The starting design is a helical minibinder of 93 residues, modelled against a bacterial DUF2243 domain-containing protein. All structures and binding effects described here come from computation, and none has been measured in an experiment.

Target sequence: MSSTTRVAIDRHFPRSSGILFGLGLGGFFDGIVFHQLLQWHHMFSAWYPIDSIDNLAFNTFWDGVFHSATYLFLLAGLFIFWRSARRPHFRWSTKELIGTALTGFGLFNLVEGLVNHQLLGIHHVNETADRSAWLYWDIGFLAWGAVMLAVGWTMIRRRV

Starting binder sequence: GLEEKLRKDDELIADVIEKLLKIVIDVIENPDEDTDGPIEQILDILIDVLFDDDPDLPKAKVVRVLLVLFALFFVLLVGSNRKQFRKMREKQQ

Here is the predicted structure of the unmutated complex.
């Protein structure tokens, strides 16, 4: 029996697609909710506070670079998903889609929270709160990411 | 059969893309207008996609929902930026 025939029968959900969805959804959620709707922070708002048109323009440009990366992750995830879904014998799995998306979303929070909030300090989760509470919110953001990563990983560690 | 279902999926996806692009272009071409109208139009498309009564096409529905959310994100970003710049200019005259 040829290996290509057996591989075609057992095509699993492309996990890289779901992880890219999750990374994109994490950045998309952060961008819409925290940067734009609540305006709790912007890309460099701890270094360049939003108190002048010049600082607003600088932060808005870099928010745009961040949003562009989010768009690219989502588009790549959609592209991989759709190309895989067009193949014969593709095995649809909602559990793997959701699990990989939660994994990617959680990874976004952990990487963003550790690098941008703690290591670089370019912004923090809720800069509208008293400065004494900034670390508290940052830790909450990391905990939120860790929970999503743990849940997403446990959903996919066994193939369905 | 399978070829016919995939062709239908592609047509549904293409129809949503065309509708969303028209709204996005309208937003870009009218920089002095708020984005409330475009947001309502995108939400109407979202409702239509969510309540499409074809249970045999869940993969195409997922793609269409995400495309609609993509467009909504863009229009929300543009609207928020326009509002925030307007408020800042009013403060600085």
């Amino acid at each position: 029996m040829s290996s290509t025939t057996r591989v075609a029968i057992d095509r699993h959900f492309p996990r890289s697609s779901g992880i890219l969805f999750g990374l994109g959804l994490g950045g998309f959620f952060d961008g819409i909710v925290f940067h734009q709707l609540l305006q709790w922070h912007h890309m460099f708002s701890a270094w360049y506070p939003i108190d002048s048109i010049d600082n607003l323009a600088f932060n808005t440009f870099w928010d745009g670079v961040f949003h562009s990366a989010t768009y690219l992750f989502l588009l790549a995830g959609l592209f991989i998903f759709w190309r895989s879904a067009r193949r014969p014998h593709f095995r649809w799995s909602t559990k793997e889609l959701i699990g990989t998306a939660l994994t990617g979303f959680g990874l976004f929070n952990l990487v963003e929270g550790l690098v941008n909030h703690q290591l670089l300090g370019i912004h923090h989760v809720n800069e509208t709160a008293d400065r004494s509470a900034w670390l508290y919110w940052d830790i909450g953001f990391l905990a939120w990411g860790a929970v999503m990563l743990a849940v997403g990983w446990t959903m996919i560690r066994r193939r369905v | 059969g399978l070829e016919e279902k995939l062709r239908k999926d592609d047509e549904l996806i293409a129809d949503v893309i065309e509708k969303l692009l028209k709204i996005v272009i309208d937003v870009i071409e009218n920089p002095d207008e708020d984005t409330d109208g475009p947001i309502e139009q995108i939400l109407d498309i979202l409702i239509d996609v969510l309540f499409d009564d074809d249970p045999d096409l869940p993969k195409a529905k997922v793609v269409r929902v995400l495309l609609v959310l993509f467009a909504l994100f863009f229009v929300l970003l543009v609207g928020s930026n326009r509002k925030q710049f307007r408020k800042m200019r009013e403060k600085q005259q």

The binder lays its third helix along a largely hydrophobic surface of the target. At the start of that helix, binder K59, V62 and V63 meet an aromatic patch that includes target F81, W82, F90 and W92. In the middle, binder F70 rests on target Y71, L74 and L75, and binder F73 on target F28 and I32. Toward the far end, binder S80 hydrogen-bonds to target Q36, while binder F85 and M88 lie over the target stretch from I50 to T60. The first helix adds a smaller contact: binder D9 and I13 touch target W82, and binder L6 and D10 meet target R86.

## Mutant 1: L6→R/F85→V

With L6→R/F85→V, predicted binding is greatly reduced. In the parent sequence, binder L6 in the first helix leans on target R86, and binder F85 in the third covers target L56, A57 and T60.

The mutant cannot be placed reliably on the target, so its contacts are unknown. Arginine may be repelled by target R86, and valine may be too small to cover the surface under the phenyl ring. Either replacement could be responsible, and neither is kept.

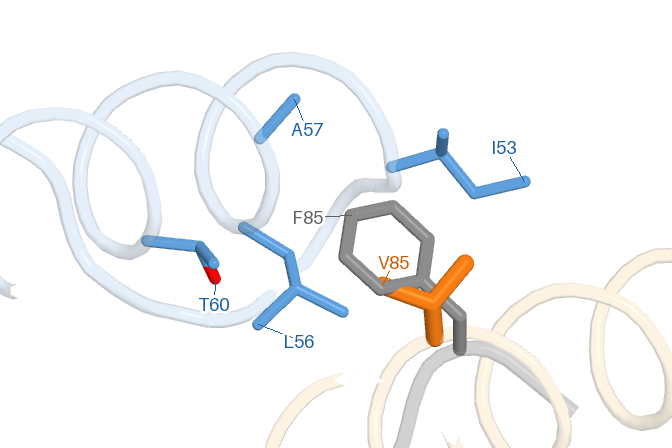
The F85→V replacement, with the old side chain in gray, the new one in orange and target I53, L56, A57 and T60 in blue. Throughout, dashed lines are the polar contacts of just the one model drawn; some don't hold up in repeat predictions, and the text doesn't count them.

## Mutant 2: K59→P

K59→P greatly improves predicted binding. Lysine at the start of the third helix contacts target F81, W82, A85 and F90, and proline keeps these while adding W92. Binder A60 also gains a contact with target W82, and binder L2 with target P88, although binder S80 loses its hydrogen bond to the backbone of target Q36.

A compact, nonpolar ring plausibly suits this aromatic patch better than a flexible, charged chain. Proline usually disrupts the middle of a helix, but it is well tolerated in the first turn, where its missing amide hydrogen is not needed for helical bonding. This mutant becomes the parent sequence.

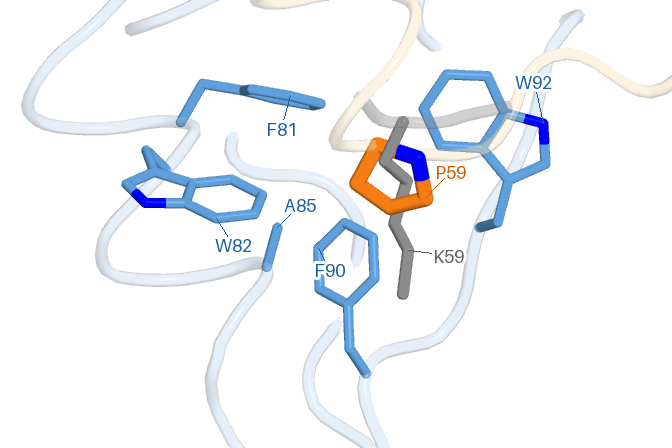
K59→P among target F81, W82, A85, F90 and W92.

## Mutant 3: L57→K

For L57→K, predicted binding is sharply reduced. Binder L57 lies in the loop before the third helix and has no persistent contact with the target, and the mutant yields no dependable model of the complex. Contacts therefore do not explain the loss. The leucine may help hold the loop and the neighbouring helix in place, and it is retained.

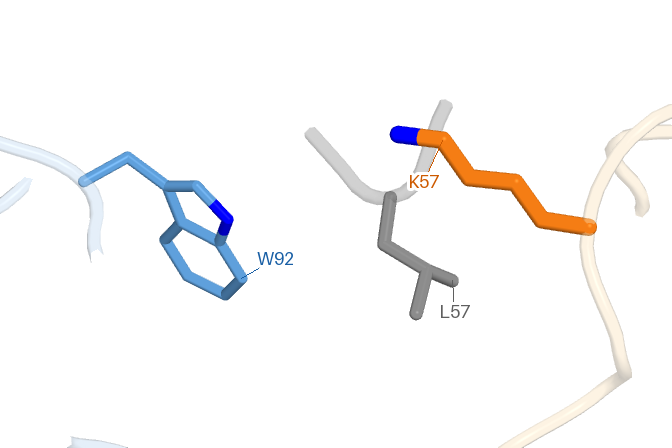
L57→K superimposed on the parent's pose, with target W92.

## Mutant 4: D10→M

The replacement D10→M reduces predicted binding. Aspartate in the first helix forms a salt bridge with target R86, whereas methionine lies against target W82. Binder A60 loses its own contact with W82, and binder S80 regains its hydrogen bond to the backbone of target Q36.

The new nonpolar contact apparently does not make up for the lost charge pair and the change at binder A60. The parent sequence keeps D10.

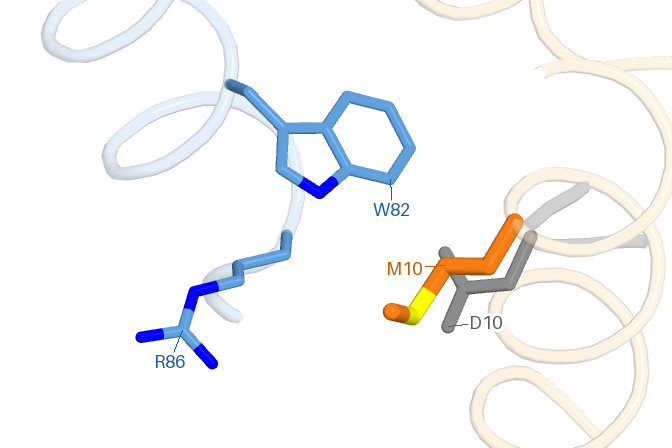
D10→M beside target W82 and R86.

## Mutant 5: M88→L

Predicted binding is reduced by M88→L. Near the end of the third helix, methionine reaches target loop residues I50, D51 and S52, along with helical I53 and L56. Leucine holds on to S52, I53 and L56 but no longer reaches I50 or D51.

The shorter reach could matter, or the branched side chain could fit awkwardly where the flexible methionine adapts. This mutant alone cannot separate the two, and it is set aside.

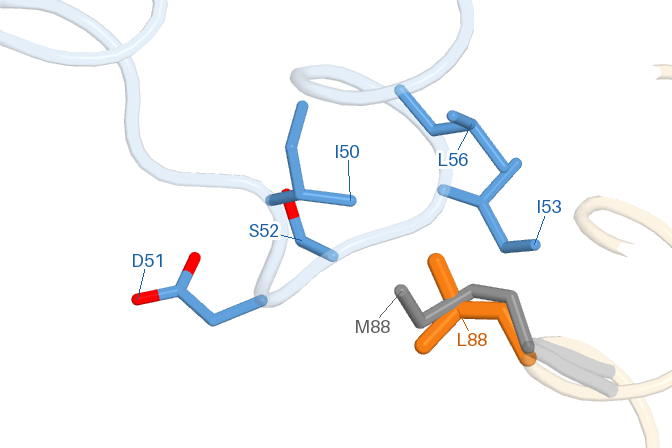
M88→L with target I50, D51, S52, I53 and L56.

## Mutant 6: D10→L/F73→I

The pair D10→L/F73→I gives reduced predicted binding. Binder L10 cannot form the salt bridge to target R86 and only grazes target W82. In the third helix, binder I73 touches target F28 and I32, as the phenylalanine does. Elsewhere, binder L2, L76 and Q84 lose contact with target P88, I32 and L56, respectively.

Loss of the salt bridge is a reasonable suspect, since D10→M also removes it and also fares worse. The effect of F73→I is not isolated, however. Both replacements are dropped.

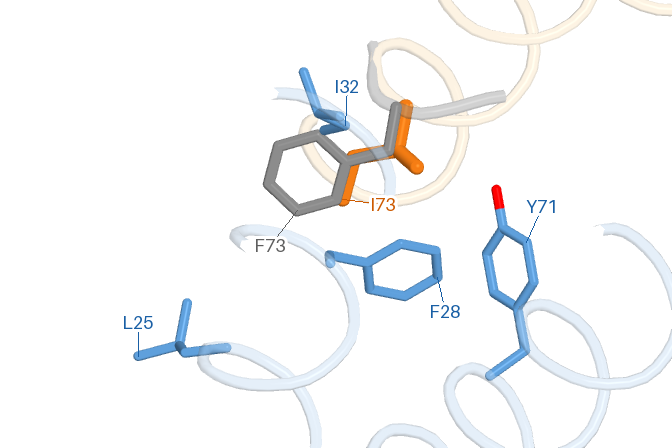
F73→I near target L25, F28, I32 and Y71.

## Mutant 7: M88→A

M88→A leaves predicted binding essentially unchanged. Alanine touches only target I53, giving up methionine's contacts with I50, D51, S52 and L56.

Alanine loses more contacts than leucine does at this position, yet it carries no clear penalty. Lost contact is thus a poor explanation for M88→L, and an awkward fit of leucine is more plausible. A side chain can touch a broad surface and still contribute little. The parent sequence stays as it is, with M88.

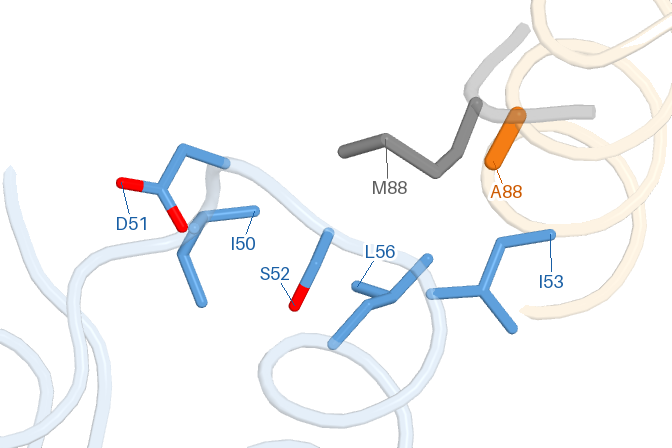
M88→A facing target I50, D51, S52, I53 and L56.

## Mutant 8: I13→N

After I13→N, predicted binding is strongly reduced. Isoleucine in the first helix sits against target W82, which asparagine scarcely reaches. Binder A60 also loses W82, and binder L76 loses target I32.

A polar amide is probably a poor substitute for a hydrocarbon next to the tryptophan ring. Both of the other losses are in the third helix, which suggests that I13 also helps seat the binder as a whole. The isoleucine stays.

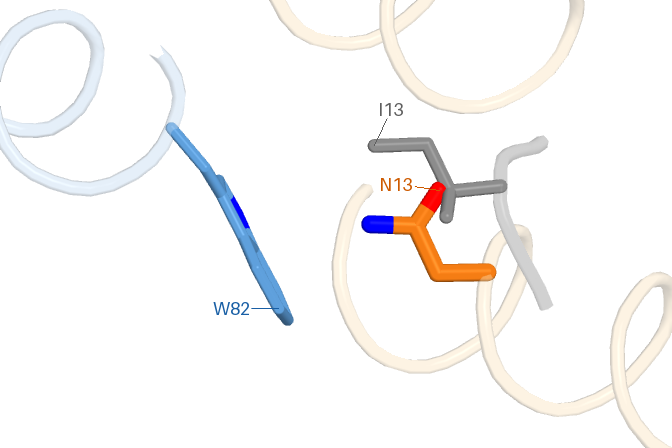
I13→N next to target W82.

## Mutant 9: F70→M

F70→M improves predicted binding. In the middle of the third helix, both side chains contact target Y71, L74 and L75, and the binder backbone keeps its hydrogen bond to Y71. The one addition lies elsewhere, a hydrogen bond from binder D10 to target W82.

The local contacts do not account for the gain. Flexible methionine may settle among these target side chains more comfortably than a rigid ring. M70 joins P59 in the parent sequence.

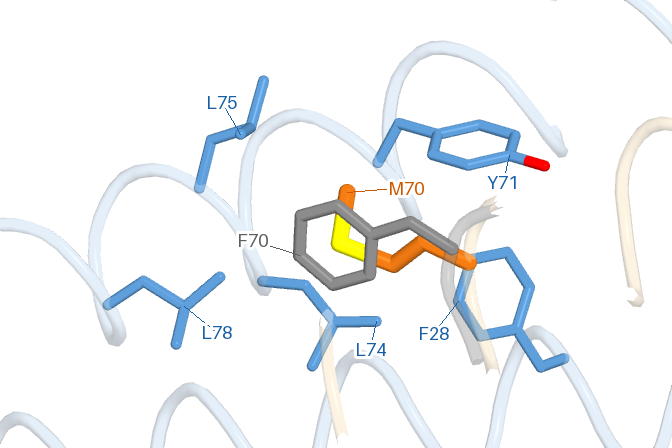
F70→M with target F28, Y71, L74, L75 and L78.

## Mutant 10: F85→W

Predicted binding is about the same with F85→W. Binder F85 covers target L56, A57 and T60. Tryptophan keeps L56 and A57, extends to I53 and hydrogen-bonds to T60. Nearby, binder Q84 gains a hydrogen bond to target H42, while binder N81 and Q84 both lose theirs to target Q36.

The site seems to have room for the larger ring, but the gains and losses may cancel. The replacement is not carried forward.

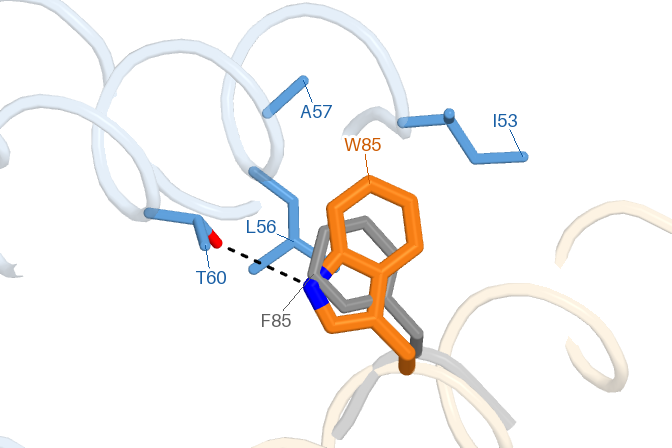
F85→W over target I53, L56, A57 and T60.

## Mutant 11: F74→V/M88→D

Combining F74→V/M88→D greatly reduces predicted binding. In the parent sequence, binder F74 hydrogen-bonds through its backbone to target Y71, and binder M88 lies along target I50 to I53 and L56. No trustworthy pose emerges for the mutant.

Valine has the same backbone groups, but it favors helices less and might disturb the local geometry. Aspartate would bring a negative charge close to target D51 and its hydrophobic neighbours, a cost that alanine at 88 avoids. These possibilities cannot be told apart here, and neither replacement is adopted.

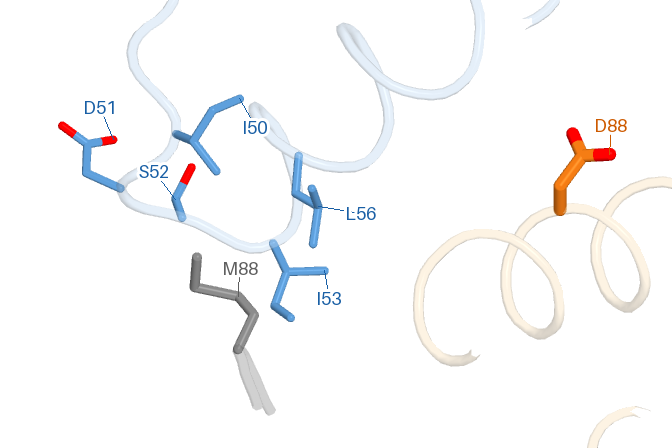
M88→D overlaid on the parent's pose, with target I50, D51, S52, I53 and L56.

## Mutant 12: P59→Y/M70→V

P59→Y/M70→V causes a large reduction in predicted binding. In the current parent sequence, binder P59 touches target F81, A85, F90 and W92. Tyrosine contacts F81, W82 and A85 but misses F90 and W92. Binder V70 retains target Y71 and L74 and the backbone hydrogen bond, but falls short of L75. Binder D9, A60 and V63 all lose target W82.

The bulky tyrosine may crowd its neighbours away from W82, while valine may underfill the central site. Their shares in the loss are unknown, and the parent sequence keeps P59 and M70.

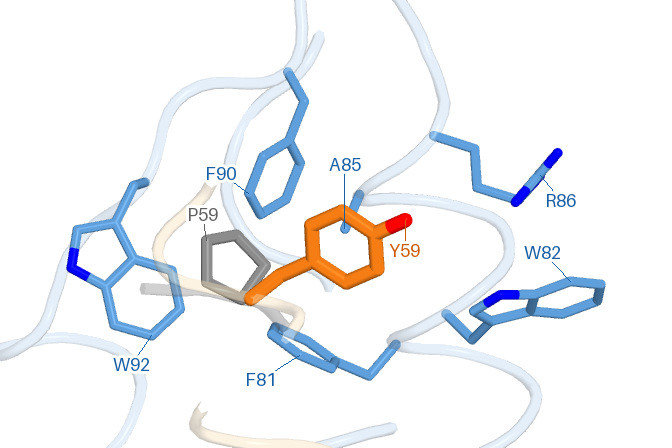
P59→Y among target F81, W82, A85, R86, F90 and W92.

## Mutant 13: M88→F

With M88→F, predicted binding shows no clear change. Phenylalanine meets the same target residues as methionine: I50, D51, S52, I53 and L56. The hydrogen bond from binder D10 to target W82 disappears, which hints that it is not essential.

Since alanine, methionine and phenylalanine perform alike at 88, size alone does not seem to govern this position. Methionine remains.

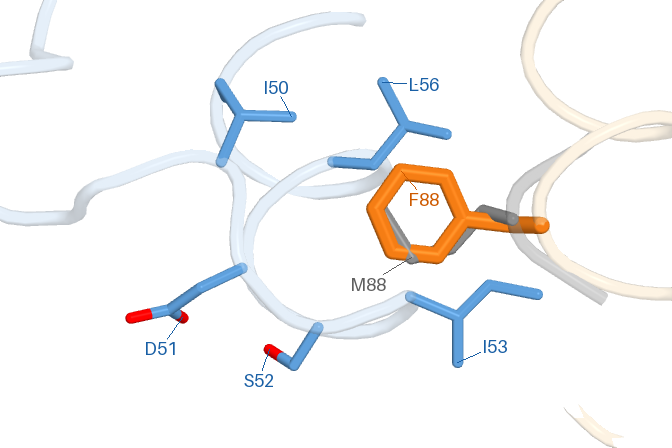
M88→F alongside target I50, D51, S52, I53 and L56.

## Mutant 14: L69→I/F73→V

Predicted binding is improved by L69→I/F73→V. These binder positions lie one turn apart on the third helix. L69 has no lasting contact with the target, whereas I69 reaches target F28. Binder V73, though much smaller than phenylalanine, still touches target F28 and I32.

Two compact, branched side chains may fit around the ring of target F28 better than the original pair. Neither replacement is tested alone, so the gain belongs to them jointly. Both enter the parent sequence.

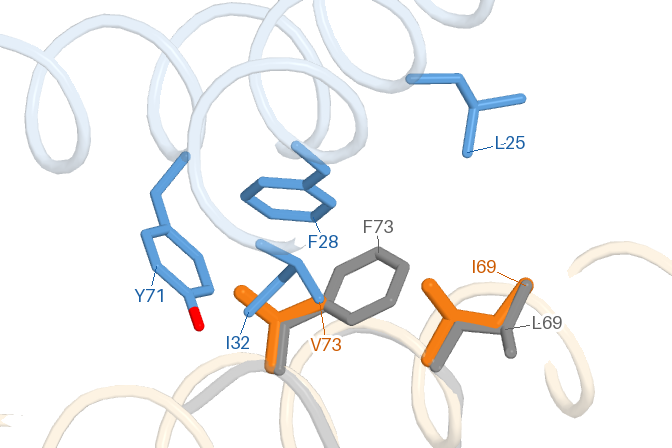
L69→I/F73→V with target L25, F28, I32 and Y71.

## Mutant 15: R89→F/Q92→L

For R89→F/Q92→L, predicted binding is greatly reduced. At the tip of the third helix, binder R89 only brushes target I53, and binder Q92 rests against it. The mutant has no reliably modelled position on the target.

Such modest contacts do not explain so large a loss. Two new hydrophobic side chains at a probably exposed helix end may favor other arrangements of the binder. Both replacements are discarded.

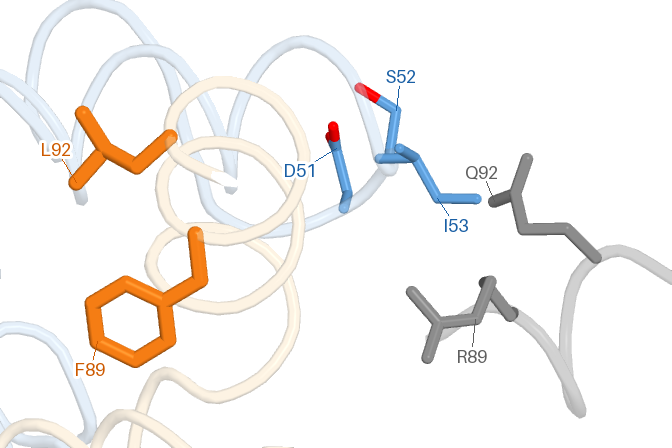
R89→F/Q92→L placed on the parent's pose, with target D51, S52 and I53.

## The resulting design and the target's preferences

The best design is mutant 14, which carries K59→P/L69→I/F70→M/F73→V. Its predicted binding is greatly improved over that of the starting design.

Final binder sequence: GLEEKLRKDDELIADVIEKLLKIVIDVIENPDEDTDGPIEQILDILIDVLFDDDPDLPPAKVVRVLLVIMALVFVLLVGSNRKQFRKMREKQQ

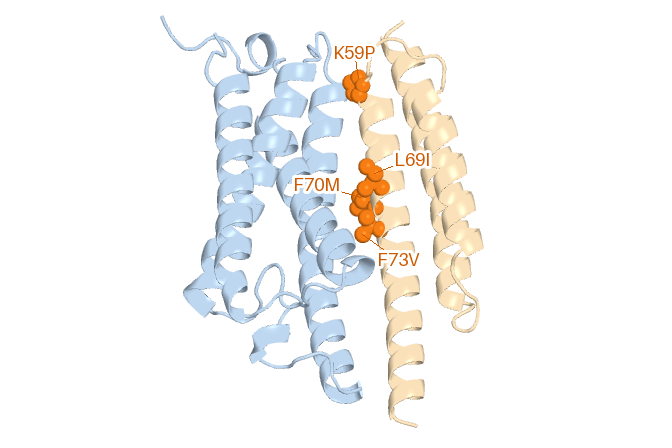
The whole final complex, with the target in pale blue, the binder in pale orange and the side chains that differ from the start as orange spheres.

The predictions favor a long helix with a hydrophobic face, on which fit appears to matter more than bulk. Proline at binder position 59 suits the aromatic patch of target F81, W82, F90 and W92. Methionine is preferred to phenylalanine at 70, against target Y71, L74 and L75, and isoleucine at 69 paired with valine at 73 suits target F28 and I32. On the first helix, the predictions favor hydrophobic isoleucine at 13 for target W82 and aspartate at 10 for target R86.

Farther along the third helix, polar binder S80, N81 and Q84 hydrogen-bond to target Q36 in the final model, although none is tested by replacement. Position 85 accepts phenylalanine or tryptophan, and 88 accepts alanine, methionine or phenylalanine.

The single replacements that the predictions disfavor are lysine at binder loop position 57, asparagine at 13, methionine at 10 and leucine at 88. They also argue against L6→R/F85→V, D10→L/F73→I, F74→V/M88→D, P59→Y/M70→V and R89→F/Q92→L, each judged only as a pair.